# Reading a minibinder interface on RsfS, one mutation at a time

The target is the ribosomal silencing factor RsfS from Bacillota: MDQLTRVVIDAIEDKKGTDIRVYDMKTLSPFMDTMIVCSTQNLRQNNAVVQSIKDKLKEEGLECDMRVEGRQDSKWILVDLKDVVVNVFVQDERDFYGLDKLYRDVFIDRTEEADSTGEEPGA

The starting design is a 73-residue minibinder with three helices: SEEERRRMIEELLEIIEELLEIVDEILEEDPDNEIAKEHKKTLKGLYKAVKKGERFSEASAQTIVFMIKNYLQ

In silico complex, binder last:
Amino acid sequence: MDQLTRVVIDAIEDKKGTDIRVYDMKTLSPFMDTMIVCSTQNLRQNNAVVQSIKDKLKEEGLECDMRVEGRQDSKWILVDLKDVVVNVFVQDERDFYGLDKLYRDVFIDRTEEADSTGEEPGA
Amino acid sequence: SEEERRRMIEELLEIIEELLEIVDEILEEDPDNEIAKEHKKTLKGLYKAVKKGERFSEASAQTIVFMIKNYLQ
């Protein structure tokens, strides 16, 4: 997992964003490598997550052209970092648009790090 | 590749045109549909941006177009 993706995930977690899912978009898009989707509980938390991403990128020296789509009162905010696109949703809005179902075939399973059940599960 | 990018851009433009037709039909039957109004505004802005390639990133455009497509279908 590249540094940019890791920094974004940390920024989301710092503001208590939940259900963070990462999708490998390289086979579906000539424009982006990675899509990140996360949930919040309200509009204020959406905005806090977006600001956290901006602040952490600056702290890590990973400043890039960051574009934000979506008004401050929007239940869905898109943060465009070129190679990485982040979708920040109030939970009900996430269910409404259904990105997780749309991209389920390119989901990156990152739970328990590099899940080793296929190699050496401690046998 | 540059050719894959060009093909996707052409595909996005075609999809936007199709989605605008669907949204216009929704608004004809339900002129007060705020979600459809928002989608129309977004799709028209994206159409312009996709043609230029510099106003919005192509990644953002693809994401938004496919979200709306998924919702309308």

The site on RsfS spans a loop (L28 to M32), a stretch of strands (M35, R67, E69, W76, L78, D80, V85, N87) and a largely helical patch (F96 to Y103). All structures and binding changes here come from computer prediction, and none has been measured in the lab. Each variant carries one binder mutation and is compared with the parent, the best design up to that point.

## 1. F66->Y

What does a hydroxyl on this helix 3 ring do?

Result: Predicted binding is essentially unchanged, and the parent keeps F66. Both rings only graze target L102 and Y103, and the hydroxyl finds no partner on RsfS.

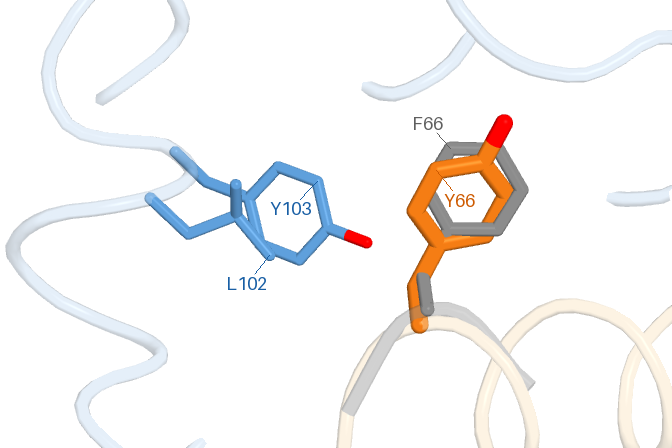
F66->Y beside target L102 and Y103, with the old side chain gray, the new one orange and target residues blue. Each close-up shows one of several predicted models, with close polar atoms joined by dashes; the text follows the consensus of the predictions, so the two can differ.

## 2. E58->Q

What happens when the glutamate opening helix 3 becomes a neutral amide?

Result: The modelled interface deteriorates sharply, and E58 stays. In the parent it rests against target F31, while the variant has no reliable placement. That contact hardly explains the loss, since glutamine is similar in shape. Perhaps the negative charge stabilizes the start of the helix.

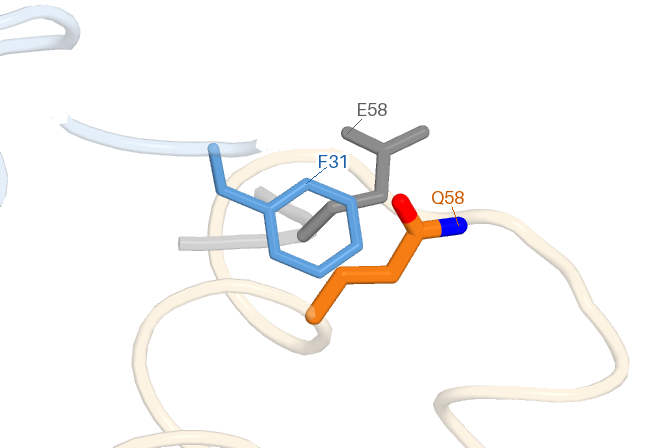
E58->Q next to target F31.

## 3. Y71->R

How does arginine compare with tyrosine near the end of helix 3?

Result: Predicted affinity is higher, and this variant becomes the parent. Binder R71 lies against target F96 and Y97, just as the tyrosine does. Arginine's flat, positive tip can pair well with aromatic rings, which may help, though the unchanged contacts leave the cause open.

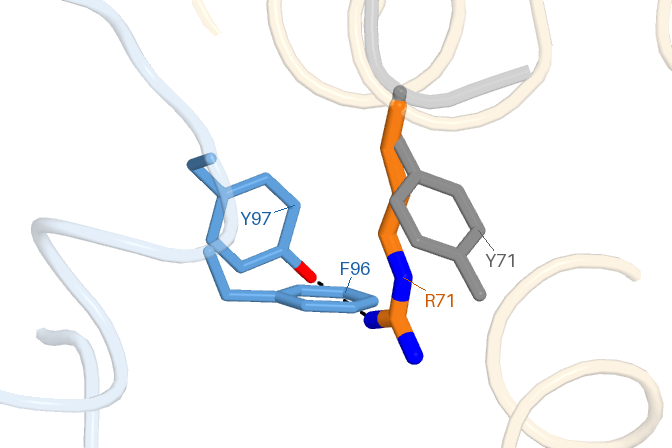
Y71->R with target F96 and Y97.

## 4. R55->D

What does reversing a charge in the loop before helix 3 do?

Result: The mutation is predicted to weaken binding, so R55 remains. It sits near target R67, positive beside positive, and an acid might seem the natural partner. But the shorter aspartate only brushes R67 and forms no salt bridge. The contacts do not account for the decline.

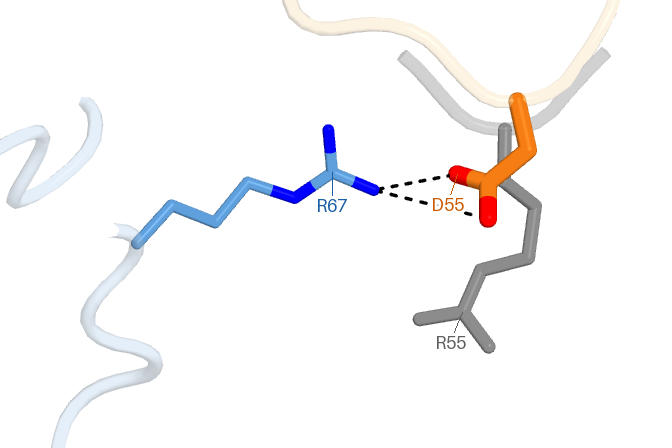
R55->D near target R67.

## 5. E58->P

How does proline fare at the start of helix 3?

Result: The variant scores far below the parent and is dropped. Glutamate packs against target F31, but with proline the binder cannot be placed with confidence. Proline also restricts the backbone, although what it shares with glutamine is the missing negative charge, a possible cause of both losses.

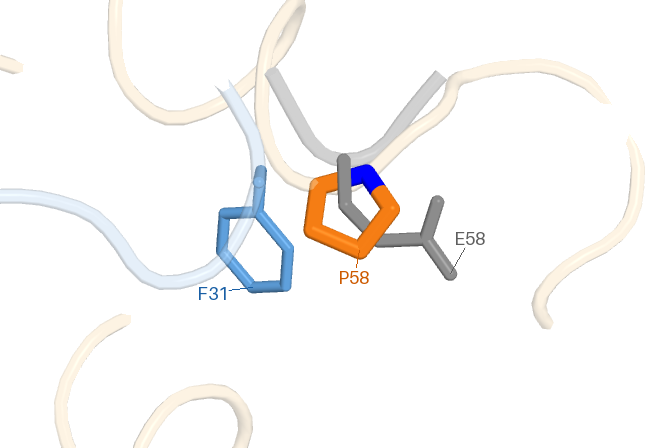
E58->P by target F31, with the variant laid onto the parent's pose.

## 6. S60->A

What happens when this helix 3 serine loses its hydroxyl?

Result: Predicted binding is greatly reduced, and S60 is kept. The serine hydrogen-bonds to target D80, whereas alanine just packs against target L78. The bond from binder H39 to target Y97 also disappears. A polar group may suit this spot beside the target's acids, and removing it seems to disturb the wider fit.

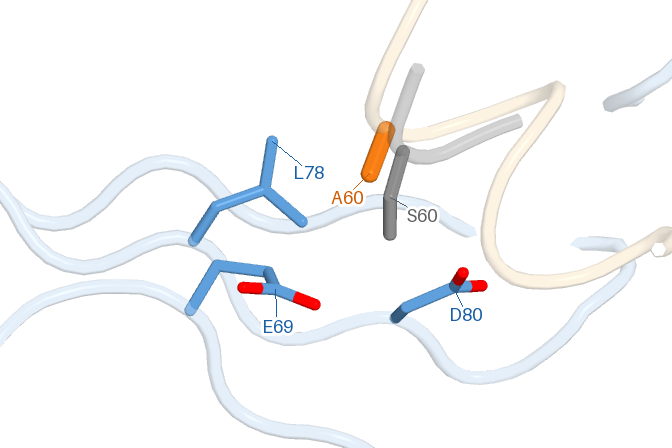
S60->A among target E69, L78 and D80.

## 7. T63->I

What does a larger, fully nonpolar side chain do midway along helix 3?

Result: Predicted affinity is much lower, so T63 stays. Threonine nestles against target M35, L78 and V85, a greasy cluster that looks suited to isoleucine. Yet the variant yields no dependable bound structure. Space may be too tight for anything bigger than threonine.

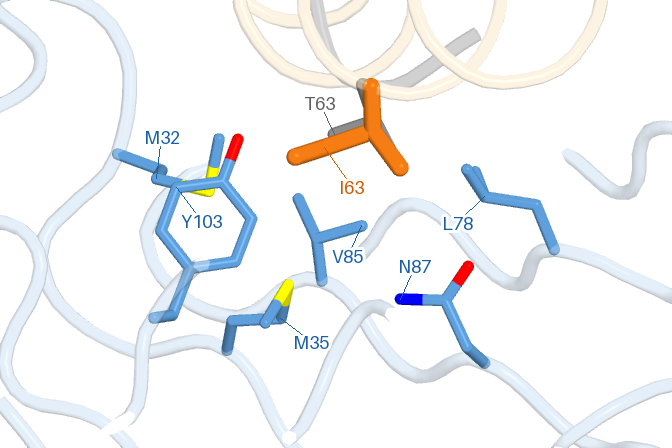
T63->I with target M32, M35, L78, V85, N87 and Y103.

## 8. H39->I

How does isoleucine compare with histidine in helix 2?

Result: The modelled interface deteriorates badly, and the parent is retained. Binder H39 hydrogen-bonds to target Y97, which an isoleucine side chain cannot do. The variant's position on RsfS is uncertain, so the lost bond is a plausible cause, as is the change from a flat ring to a branched chain.

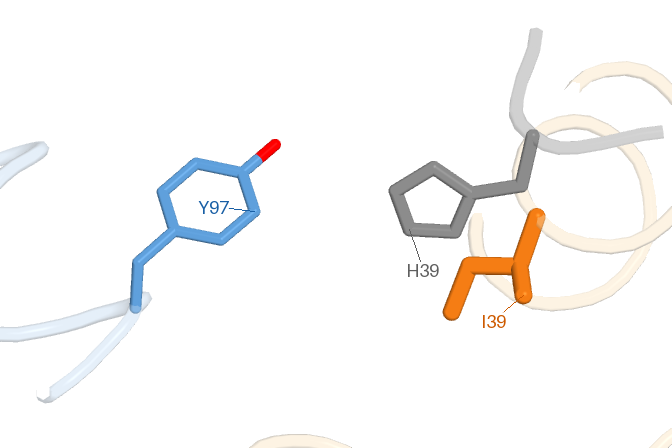
H39->I beside target Y97.

## 9. N70->D

What follows from turning an amide into an acid late in helix 3?

Result: This variant scores far below the parent and is set aside. Binder N70 hydrogen-bonds to the backbone of target Y97 and leans on L102. With aspartate, no trustworthy pose emerges. If asparagine donates to a backbone carbonyl, aspartate would replace that bond with two oxygens facing each other.

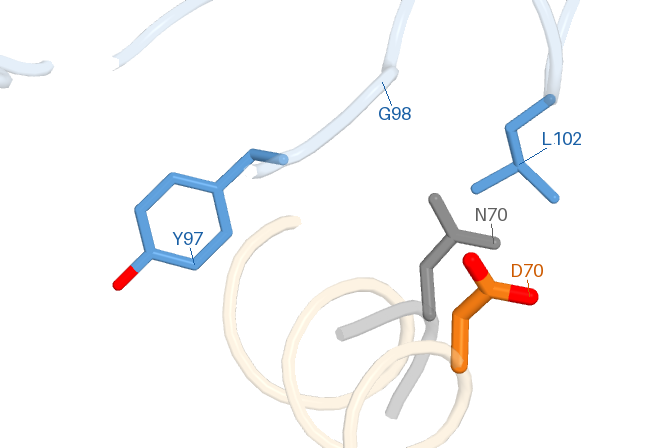
N70->D with target Y97, G98 and L102.

## 10. E38->R

What does a switch from negative to positive do in helix 2?

Result: The switch is predicted to weaken binding greatly, and E38 stays. The glutamate forms a salt bridge with the target's R71, while arginine makes no lasting contact with RsfS, probably because like charges repel. Binder H39 also loses its bond to target Y97, and binder N70 its packing on target L102.

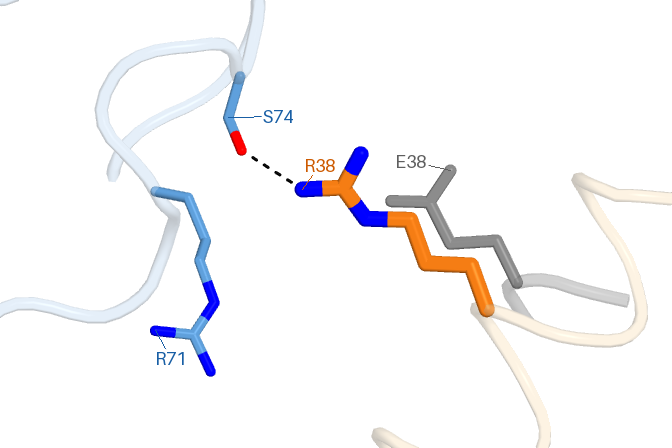
E38->R near target R71 and S74.

## 11. I9->S

How does a small polar residue fare in helix 1?

Result: Predicted binding is sharply reduced, so I9 is retained. Isoleucine presses against target F31, and the serine variant has no convincing docking position. Serine offers little nonpolar surface, so it probably leaves the ring poorly covered and may loosen the binder's own packing.

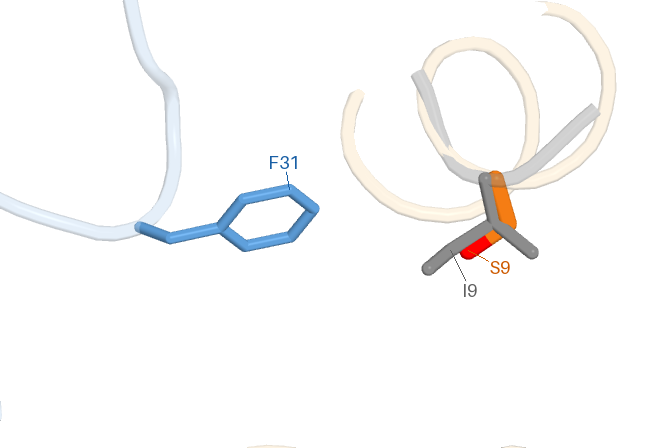
I9->S by target F31, with the variant laid onto the parent's pose.

## 12. I64->N

What happens when this helix 3 isoleucine becomes asparagine?

Result: Predicted affinity is far lower, and the parent keeps I64. It packs against target W76 and L78, whereas the variant cannot be positioned reliably. Asparagine is short and polar, and likely lacks the hydrocarbon length to cover the tryptophan.

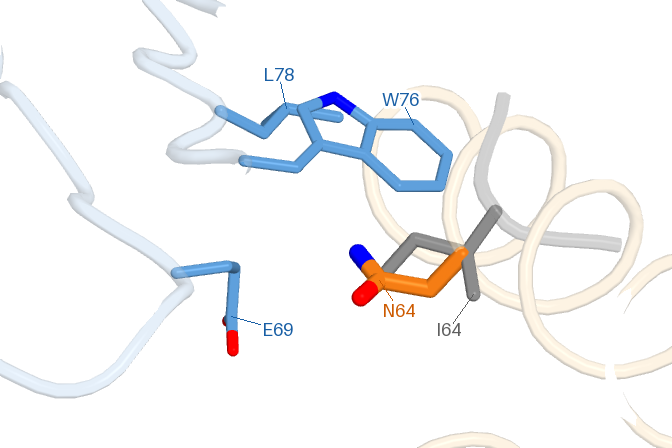
I64->N among target E69, W76 and L78.

## 13. M67->A

What does trimming a helix 3 methionine to a methyl group do?

Result: The modelled interface improves greatly, and this variant becomes the parent, carrying Y71->R with it. Methionine touches target W76, F89, Y97 and L99, and alanine keeps only W76 and Y97. Nearby, binder S57 now packs against target D80, while binder S60 gives up its hydrogen bond to that residue.

The long side chain may have been crowding the surface, so that removing it lets helix 3 settle. More contacts need not mean a better fit, and the S60 bond appears dispensable in this new arrangement.

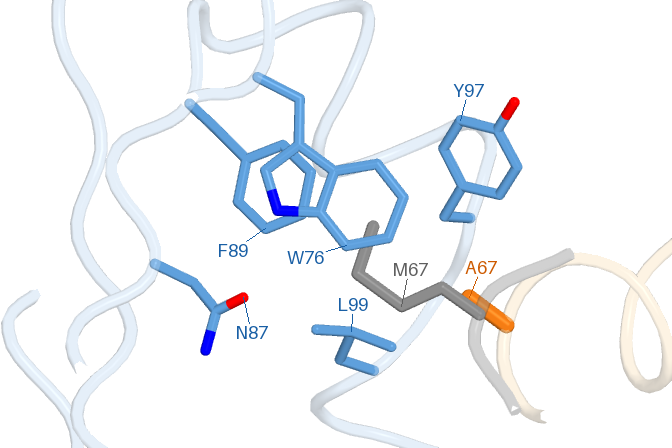
M67->A with target W76, N87, F89, Y97 and L99.

## 14. E4->R

What does a charge reversal early in helix 1 do?

Result: Predicted binding is about the same, so E4 stays. Glutamate scarcely reaches target P30. Arginine packs on it and hydrogen-bonds to the backbone of target K26, T27 and S29. Elsewhere, binder H39 gains packing on target Y97, and binder S57 loses its packing on target D80. The new bonds may merely replace ones to water.

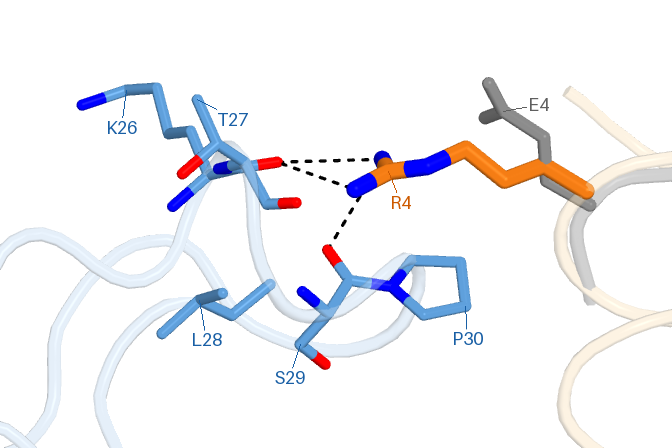
E4->R along target K26, T27, L28, S29 and P30.

## 15. I68->L

How does a swap between isomers play out in helix 3?

Result: The variant scores below the parent and is not kept. Either side chain makes only glancing contact with target Y97. Binder S60 regains its bond to target D80, but binder H39 loses its bond to Y97. The different branching may shift how the helices sit together.

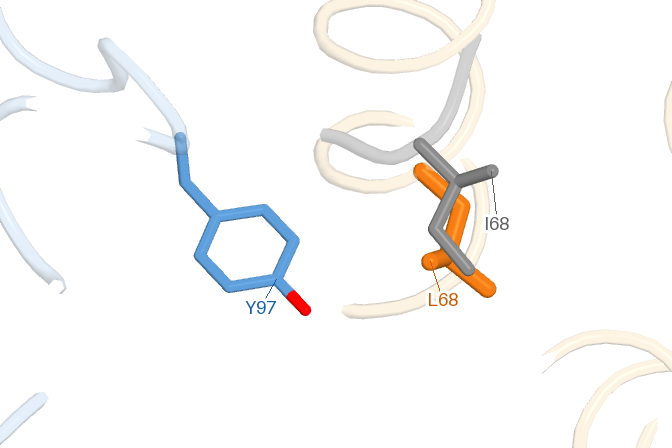
I68->L near target Y97.

## 16. M8->W

What does a large aromatic ring do in helix 1?

Result: Predicted affinity is lower, and M8 remains. Methionine and tryptophan both pack against target P30 and F31, so the contacts offer no clear explanation. A flexible chain may follow this loop's shape better than a rigid double ring.

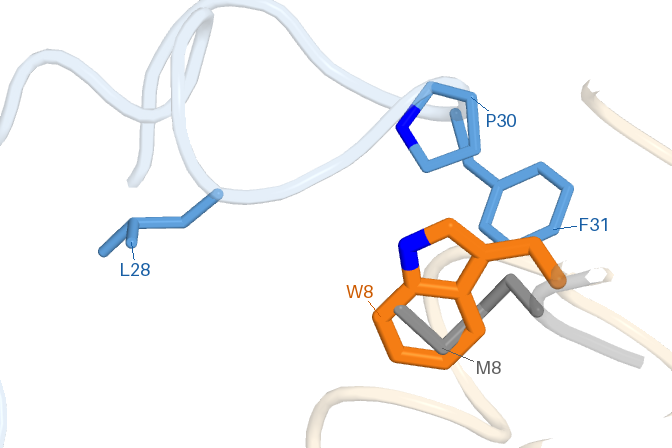
M8->W with target L28, P30 and F31.

## 17. T63->Q

How does a longer polar side chain fare in the middle of helix 3?

Result: The modelled interface deteriorates, so T63 is kept. In this parent, threonine contacts target M35 and L78. Glutamine adds M32, V85 and a hydrogen bond to N87, but binder S60 loses its packing on target L78. As with isoleucine, the extra bulk may keep the helix from seating properly.

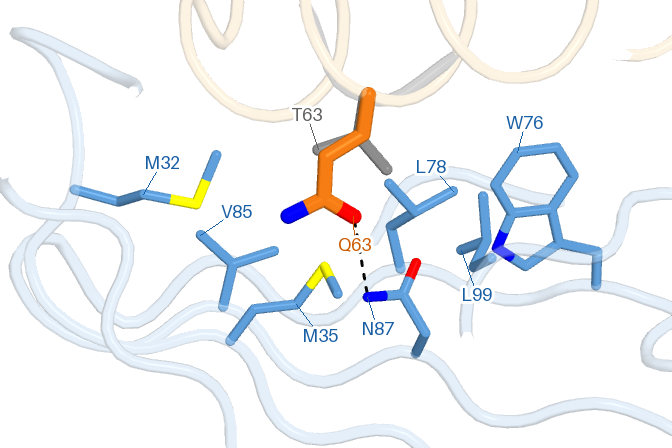
T63->Q among target M32, M35, W76, L78, V85, N87 and L99.

## 18. I64->R

What does a long, charged residue do at this helix 3 position?

Result: The variant scores level with the parent, which keeps I64. Arginine still packs on target W76 and trades the L78 contact for a hydrogen bond to the backbone of target E69. Binder S57 and S60 also bond to E69, and binder T63 reaches target W76, while binder A59 leaves target M32. Unlike asparagine, arginine has a long hydrocarbon stem that can plausibly stand in for isoleucine.

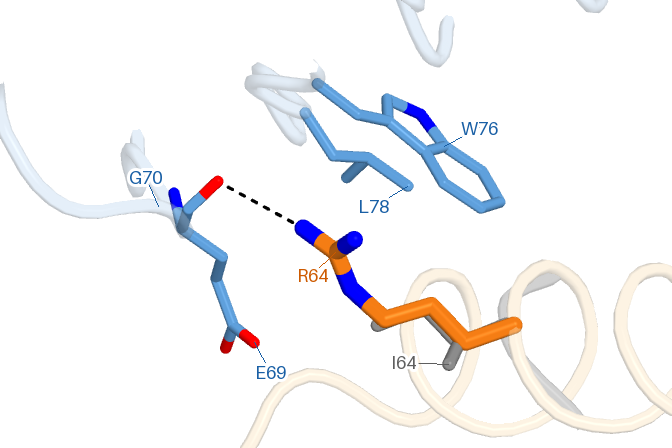
I64->R with target E69, G70, W76 and L78.

## 19. S60->N

How does an amide compare with a hydroxyl early in helix 3?

Result: Predicted binding is effectively unchanged, and S60 stays. Serine here packs on target L78. Asparagine touches both L78 and E69, and binder S57 gains contact with target R67. This fits a preference for a polar residue, although alanine was tested on a different parent.

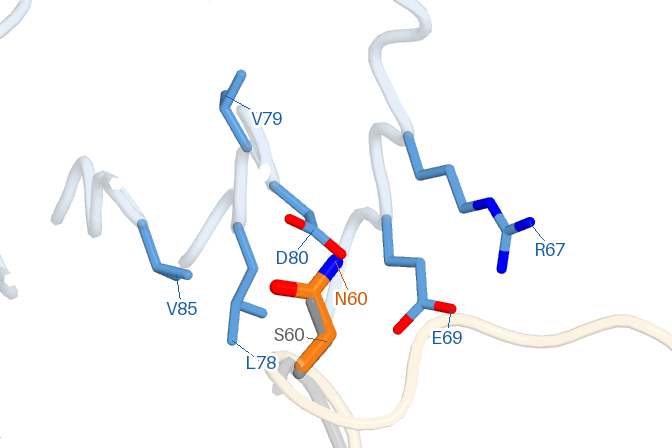
S60->N among target R67, E69, L78, V79, D80 and V85.

## What RsfS wants from a binder

The best design carries Y71->R and M67->A, and its predicted binding is greatly improved over the start: SEEERRRMIEELLEIIEELLEIVDEILEEDPDNEIAKEHKKTLKGLYKAVKKGERFSEASAQTIVFAIKNRLQ

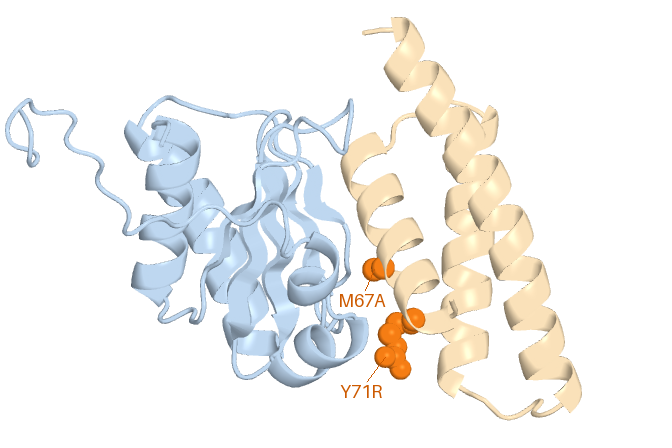
The final complex, with the target pale blue, the binder pale orange and the side chains that differ from the start as orange spheres.

Helix 3 carries most of this confidently modelled interface. Along the target's strands, the predictions favor compact residues at binder positions 63 and 67: threonine against M35 and L78, and alanine against W76 and Y97. Position 64 appears to need enough hydrocarbon to cover target W76, from isoleucine or arginine, and position 60 a small polar side chain.

At the target's helical patch, they favor binder H39 and N70 as hydrogen-bond partners for Y97. They also favor arginine at binder position 71, which in the final model packs on target F96 and Y97 and bonds to the F96 backbone. Around the target's P30 and F31, the preferred residues are the binder's nonpolar M8 and I9 and its acidic E58. Binder R5 and Q62 also hydrogen-bond to that loop, but were never varied.

The predictions argue against bulk at binder positions 8, 63 and 67, short polar residues at 9 and 64, leucine at 68, an acid at 55 or 70, and a positive charge at 38. Extra contacts alone are a poor guide here: the largest predicted gain comes from making a side chain smaller.